The target is an HTH hxlR-type domain-containing protein from a Euryarchaeota archaeon.

Target sequence: MDNLSTEVCDPRYGEVDNILEQLTKSKALHILMILDRSNRPVRFSELKDILDAPSTTVSRRLKELEDCDLIQREKDDEGRLTLYGPTEDTESLSPIMELLFDWVSVRFERNGE

Starting binder sequence: SLYGKVLDPIKYKGKAEELDVPEDVIMDIMADNLKELSKTQPDAEEIVQKAIERLKAGESVLIIDPDGKVVRLKVIN

Predicted complex (target, then binder):
């Protein structure tokens, strides 16, 4: 019965590691920021143009983010085009992302004087 | 570079990453593929069009992405 082992092995550390691994993949945070800031769901081709990245890279990130329940897809009014938008989980994550960006900005300015 | 190449599923025996995507997204992926394949293959448009027809028919298609990874594409919906 080891109290240190229980507290150090808190399963939340593993869950945090998993989400960070996802969010640090190329373009993942950029996609979330685009979708969170948009006033409407965003078409795949629009995302690709903003990201300036290969279509398979963007598609892979979107699939992964959808599997994590951070984004959701829907069809346009005519049912032909795929649109992507944030889920409630991304909306709740948004203030945390803003704090992270702010912290990095302050840190960068201090190091760059 | 093999980027954009469409592989023969009978001859290719290696691993492939599965990428199941909506049809309109497939068209954007295959447009990238066409652009790259056209650099080395004079019949690139025919190759890509046949791949699109197979995808629309519910078959999967093997391509090589910009990282040199083999990707198995399939349409969902």
């Amino acid at each position: 019965m080891d109290n240190l082992s229980t507290e150090v092995c808190d399963p939340r550390y593993g869950e945090v590691d998993n989400i960070l691994e996802q969010l640090t993949k190329s373009k993942a945070l950029h996609i979330l920021m685009i979708l969170d800031r948009s006033n409407r769901p965003v078409r795949f081709s629009e995302l690709k143009d903003i990201l300036d990245a290969p279509s398979t890279t963007v598609s892979r990130r979107l699939k992964e983010l959808e599997d994590c329940d951070l984004i959701q897809r829907e069809k346009d009014d005519e049912g032909r085009l795929t649109l992507y938008g944030p889920t409630e989980d991304t909306e709740s994550l948004s203030p945390i992302m803003e704090l992270l960006f702010d912290w990095v900005s302050v840190r960068f300015e201090r190091n760059g004087e | 570079s093999l980027y954009g190449k469409v592989l023969d599923p009978i001859k290719y025996k290696g691993k492939a990453e599965e990428l199941d995507v909506p049809e309109d997204v497939i068209m954007d992926i295959m447009a990238d593929n066409l652009k790259e394949l056209s650099k080395t293959q004079p019949d690139a448009e025919e190759i890509v069009q046949k791949a699109i027809e197979r995808l629309k028919a519910g078959e999967s298609v093997l391509i090589i992405d910009p990282d040199g990874k083999v990707v198995r594409l399939k349409v969902i919906n």

All structures here are predicted, and every effect on binding is computed from them rather than measured.

## Mutant 1: P66T

On this prediction, P66T would leave binding about the same. The binder's loop residue 66 rests against the target's P54 as either proline or threonine, so the rigid ring seems dispensable. Elsewhere, the binder's I29 trades the target's T56 for F44, and its D32 adds packing against the target's K48. The starting design remains the parent sequence.

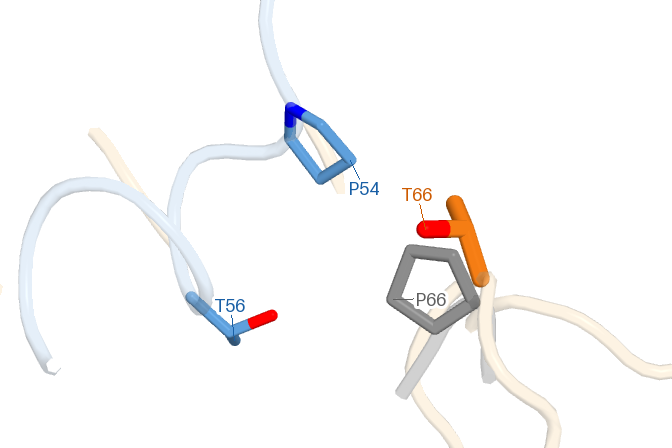
P66T beside the target's P54 and T56, with the old side chain in gray, the new one in orange and target residues in blue. Each close-up shows one of several predicted models, with close polar atoms joined by dashes; the text follows the consensus of the predictions, so the two can differ.

## Mutant 2: E17Q

With E17Q, the binder likely ranks alongside the parent sequence. E17, on the binder's first strand, lies against the target's R60 and forms a salt bridge with it. Glutamine replaces these contacts with a hydrogen bond, suggesting that a neutral polar group of the same reach can stand in for the charge. E17 stays.

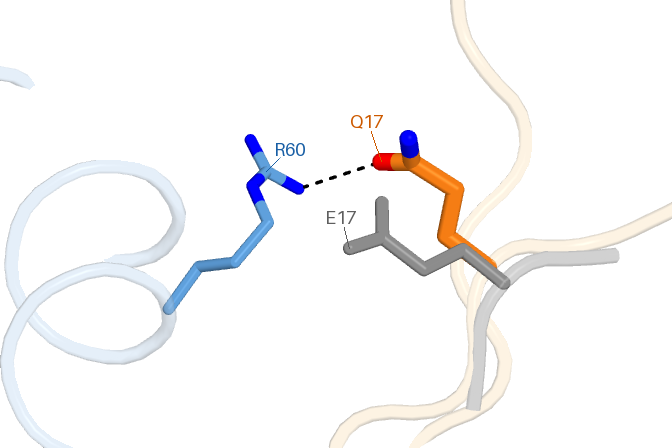
E17Q with the target's R60.

## Mutant 3: I76L

Per the model, I76L moves binding neither up nor down. This loop position near the binder's C-terminus only grazes the target's R73 with either side chain, so the change in branching probably has little to act on. The binder's I29 loses its contact with the target's T56 at no evident cost. The mutation is not kept.

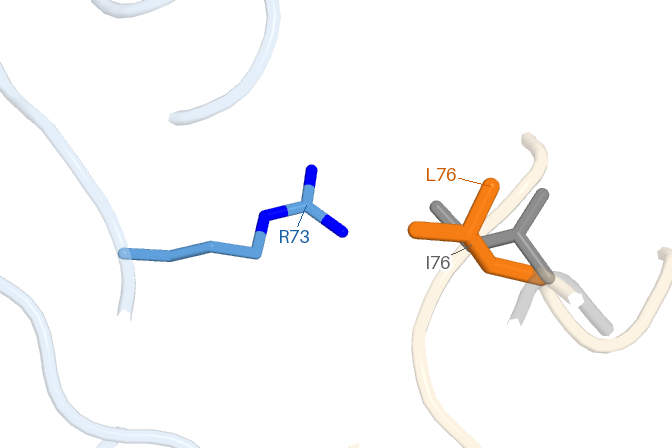
I76L near the target's R73.

## Mutant 4: I76T

I76T is predicted to make no real difference to binding. Threonine is smaller and more polar than isoleucine, yet makes the same glancing contact with the target's R73. The interface apparently draws little from a hydrophobic side chain here, and I76 stays.

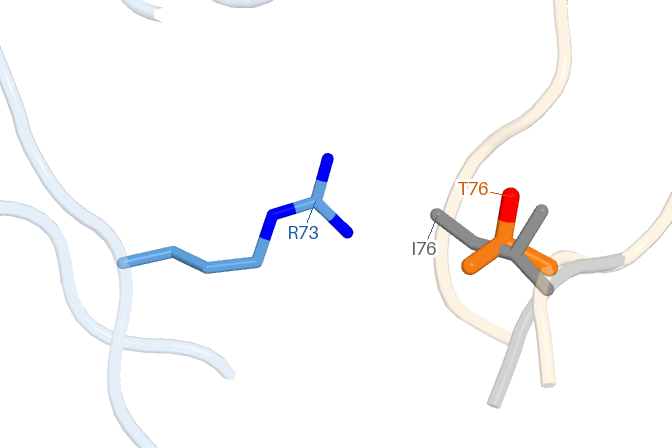
I76T near the target's R73.

## Mutant 5: D32E

The D32E mutant likely binds about as well as the parent sequence. D32, on the binder's first helix, forms a salt bridge with the target's K48 and hydrogen bonds to both the backbone and side chain of its S55. Glutamate preserves all of this and adds packing on the target's P54 and S55, while the binder's I29 comes away from the target's T56. The site seems to accept either length of acid, and D32 is retained.

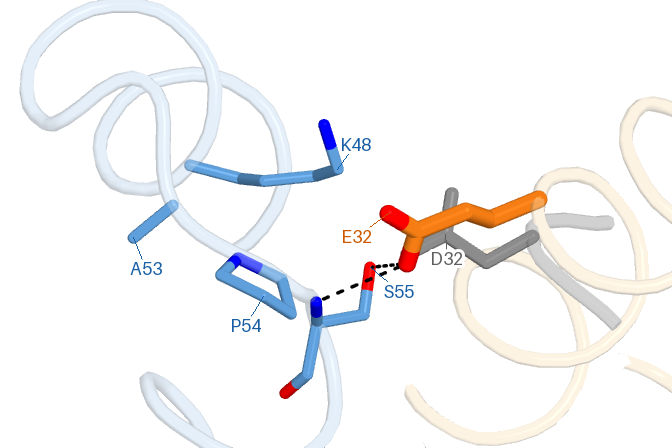
D32E among the target's K48, A53, P54 and S55.

## Mutant 6: I63V

Modelled binding holds level after I63V. I63, on the binder's second strand, just brushes the target's T56, and the shorter valine has no consistent contact with the target. That light touch appears expendable when the side chain remains aliphatic and beta-branched. The parent sequence is unchanged.

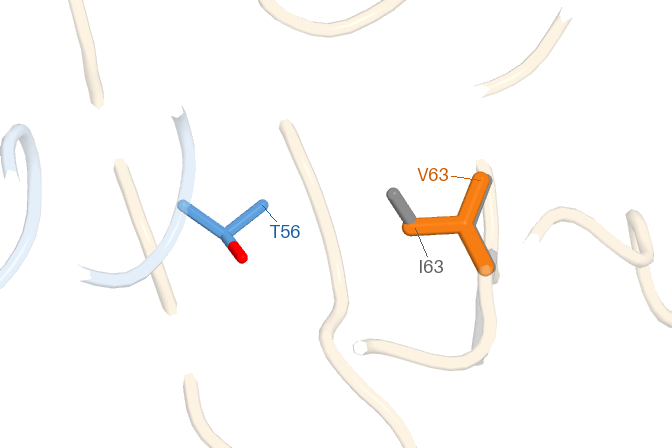
I63V near the target's T56.

## Mutant 7: L19F

On this prediction, L19F would make binding stronger. Residue 19, on the binder's first strand, packs against T56, S59 and R60 on a target helix both before and after the mutation. Since the partners are the same, the gain plausibly comes from fit: a broad aromatic ring can cover more of this surface and lie along the arginine side chain. This mutant becomes the parent sequence.

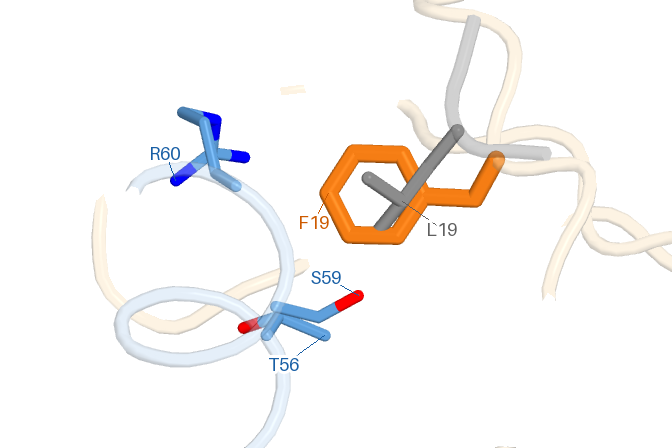
L19F against the target's T56, S59 and R60.

## Mutant 8: D32V

With D32V, the binder likely ranks far below the parent sequence, which now carries F19. The mutant cannot be placed on the target with confidence, so its contacts are unknown. Valine can supply neither the salt bridge to the target's K48 nor the hydrogen bonds to its S55. Given that glutamate was tolerated, the carboxylate is probably what matters, and D32 stays.

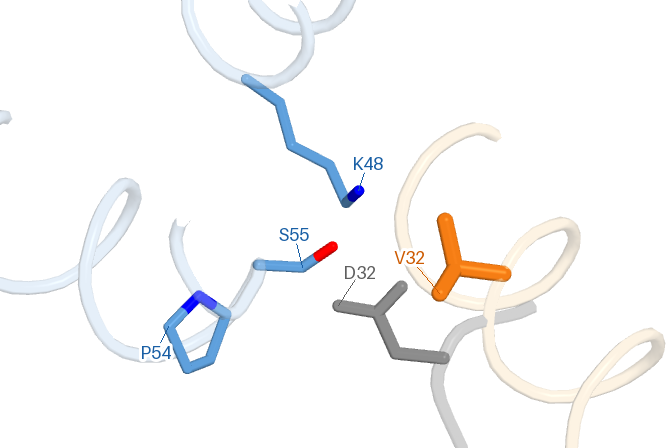
D32V with the target's K48, P54 and S55.

## Mutant 9: D24W

Per the model, binding drops sharply after D24W. D24, on the binder's first helix, hydrogen bonds to the backbone and side chain of the target's T82. Tryptophan gives up those bonds and lies against the target's F44, L81 and T82, while the binder's P22 loses touch with the target's R73. Hydrophobic bulk appears a poor substitute for a hydrogen-bonding acid here, even though it finds surface to cover. The mutation is dropped.

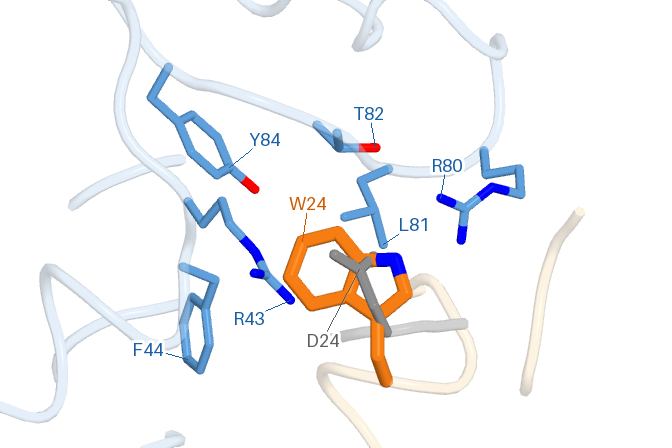
D24W among the target's R43, F44, R80, L81, T82 and Y84.

## Mutant 10: V25Y

V25Y is expected to make binding much weaker. In the parent sequence, V25 on the first helix makes a hydrophobic contact with the target's F44. With tyrosine, the prediction offers no reliable arrangement of the complex. One reasonable reading is that a space suited to valine cannot take a large ring with a polar tip. V25 is kept.

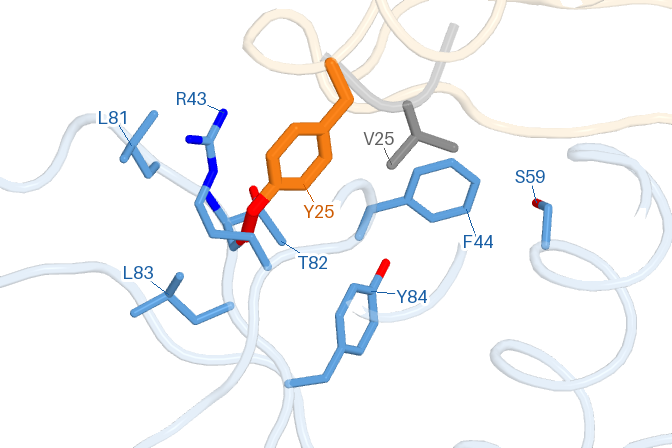
V25Y with the target's R43, F44, S59, L81, T82, L83 and Y84.

## Mutant 11: P66I

With P66I, the binder likely ranks level with the parent sequence. Isoleucine sits against the target's P54, as proline and threonine do. This loop contact seems fairly indifferent to which modestly sized side chain provides it, and P66 remains.

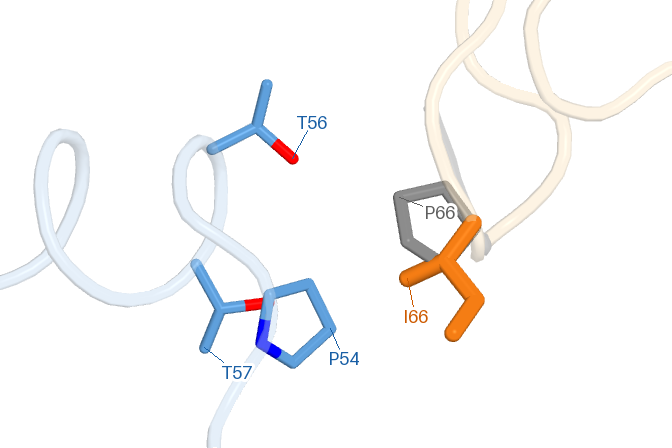
P66I beside the target's P54, T56 and T57.

## Mutant 12: I63H

Predicted binding falls steeply after I63H. Histidine skims the target's T56 just as isoleucine does, so the contacts do not explain the loss. Because valine was tolerated, the cause may lie within the binder, where a polar ring could disturb the packing around the second strand. I63 stays.

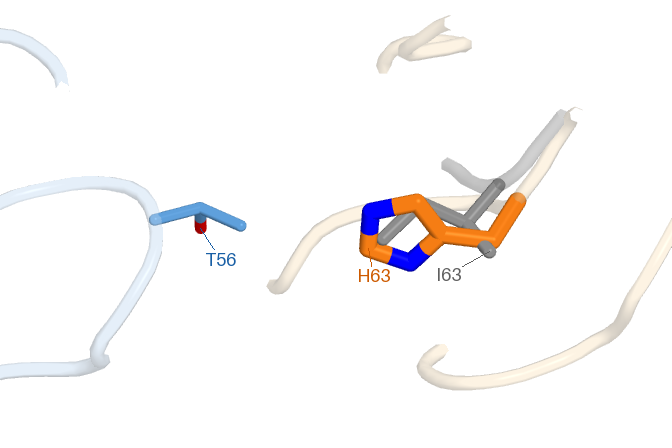
I63H near the target's T56.

## Mutant 13: E17D

On this prediction, E17D would weaken binding. Aspartate retains the salt bridge to the target's R60 but no longer packs against that residue. Neutral, full-length glutamine did no harm earlier, whereas the shorter acid does, which suggests that reach counts for more than charge at this position. E17 is retained.

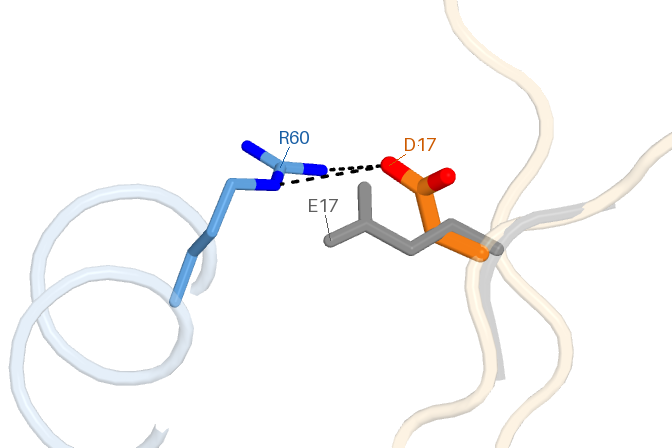
E17D with the target's R60.

## Mutant 14: I63Q

The I63Q mutant likely ranks below the parent sequence as a binder. The faint contact with the target's T56 persists, so again the interface shows no clear cause. Glutamine costs less than histidine, but both polar replacements fare poorly while valine does not, consistent with a strand position that needs a branched hydrophobic residue. The mutation is not kept.

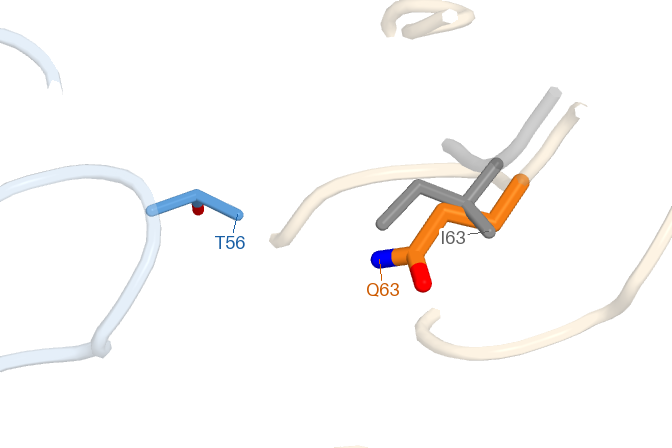
I63Q near the target's T56.

## Mutant 15: D67E

Per the model, D67E shifts binding in neither direction. D67, in a binder loop, makes no lasting contact with the target. The longer glutamate just reaches the target's R60 without forming a salt bridge, presumably too marginal an encounter to help. D67 stays.

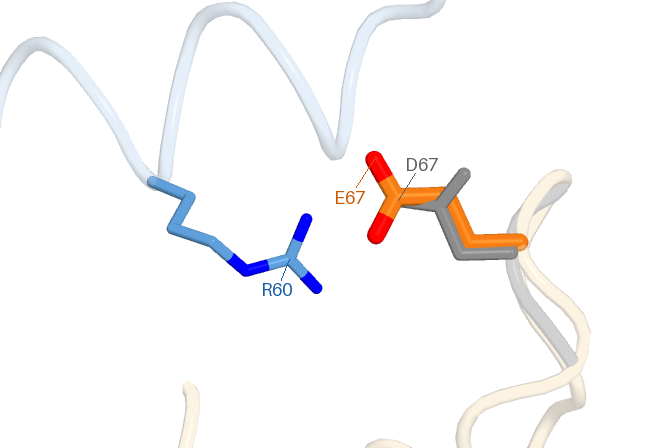
D67E near the target's R60.

## Mutant 16: D24R

D24R is predicted to make binding weaker. Arginine forfeits the hydrogen bonds to the target's T82, leans on its L81 and brings a positive charge close to its R43. The binder's P22 again loses the target's R73. Repulsion between the arginines, with nothing polar to replace the lost bonds, probably accounts for the decline. The mutation is discarded.

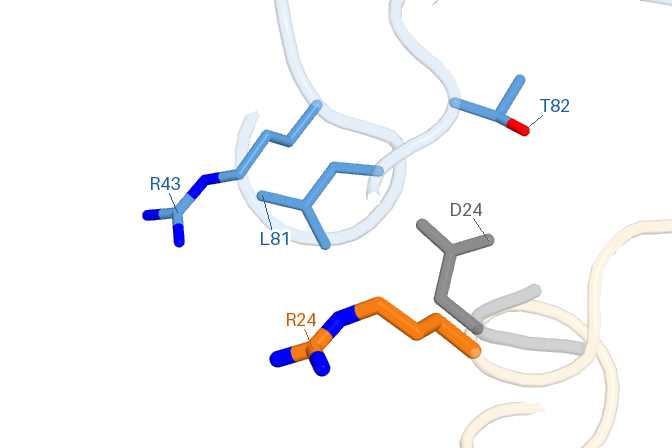
D24R with the target's R43, L81 and T82.

## Mutant 17: N77Q

With N77Q, the binder likely ranks beside the parent sequence. The binder's C-terminal asparagine only grazes the target's K75, and glutamine makes no stable contact at all. The end of the chain seems to contribute little, and N77 remains.

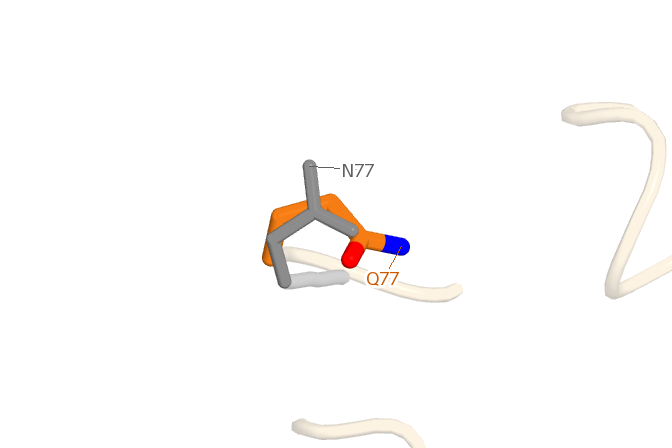
Close-up of N77Q, with no target residue near enough to be drawn.

## Mutant 18: D24E

Per the model, binding moves upward after D24E. The longer acid leaves the target's T82 for new partners, forming a salt bridge with its R43 and hydrogen bonds to the backbone and side chain of its S45.

Tryptophan and arginine also lose the T82 bonds and the contact between the binder's P22 and the target's R73, so those losses alone cannot explain their results. What seems to set glutamate apart is that it replaces them with well-matched polar interactions. L19F/D24E becomes the parent sequence.

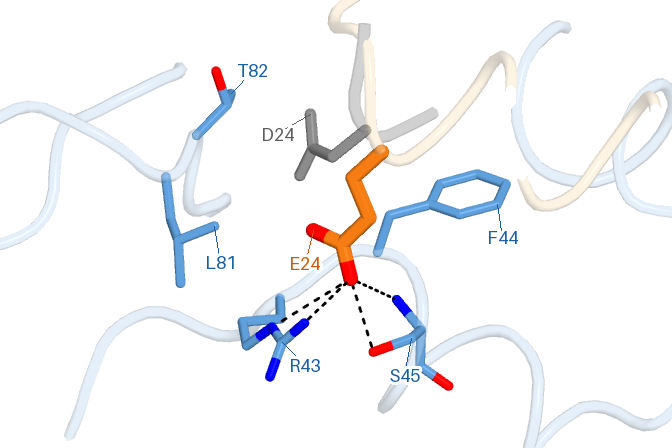
D24E among the target's R43, F44, S45, L81 and T82.

## Mutant 19: D28N

On this prediction, D28N would strengthen binding further. D28, a helical turn beyond E24 on the binder, packs against the target's F44 and hydrogen bonds through its own backbone to the target's S55. Asparagine keeps both interactions and adds a hydrogen bond to the target's S45, while the binder's E24 now also packs against the target's R43. The amide can donate as well as accept hydrogen bonds, and a neutral group may sit more comfortably between an aromatic ring and neighbouring acids. The mutation is carried forward.

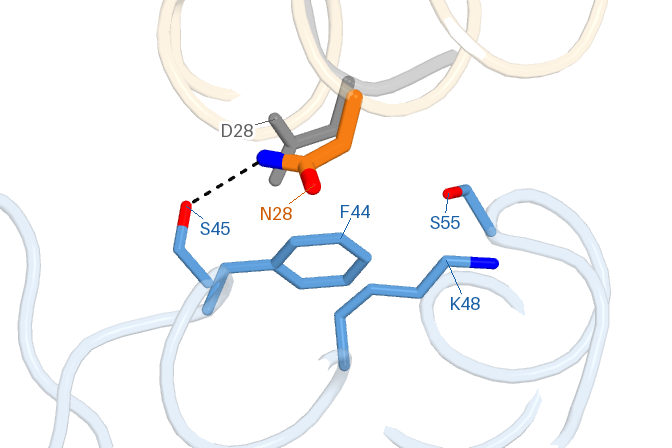
D28N among the target's F44, S45, K48 and S55.

## The resulting design

The best design is L19F/D24E/D28N. It is predicted to bind far better than the starting design, and its interface is modelled with confidence.

Final binder sequence: SLYGKVLDPIKYKGKAEEFDVPEEVIMNIMADNLKELSKTQPDAEEIVQKAIERLKAGESVLIIDPDGKVVRLKVIN

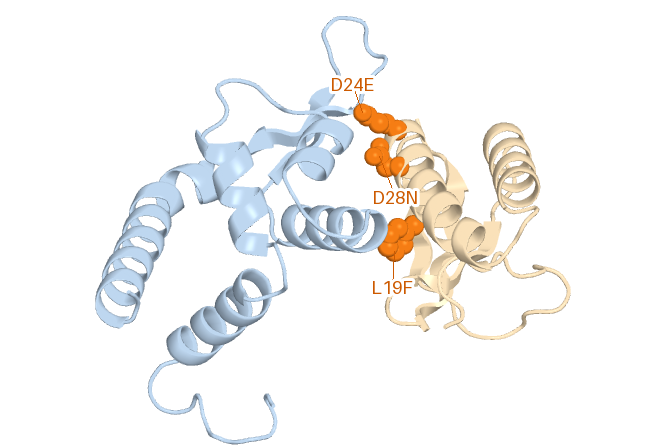
The whole final complex, with the target in pale blue, the binder in pale orange and the side chains that differ from the start as orange spheres.

## What this target wants

The predictions favor a binder helix that pairs polar groups with the target's R43, S45, K48 and S55 while packing around its F44. On that helix, position 24 does best as glutamate, reaching R43 and S45, and position 28 as asparagine, bonding to S45. Position 32 calls for an acid of either length facing K48 and S55. The compact V25 suits the target's F44, and the binder's I29, never mutated, lies against the target's S55 and T56.

On the binder's first strand, the predictions favor phenylalanine at 19 over the target's T56, S59 and R60, and a polar side chain of glutamate's length at 17 to meet R60. The binder's D65 also forms a salt bridge with that arginine, while its K69 puts a like charge nearby; neither was tested. Binder position 63 is best kept branched and hydrophobic despite its minimal contact with the target, and positions 66, 67, 76 and 77 tolerate the changes tried without gaining from them.

The binder changes to avoid, on these predictions, are tryptophan or a positive charge at 24, a ring as large as tyrosine at 25, a hydrophobic replacement for the acid at 32, a shortened side chain at 17, and polar residues at 63.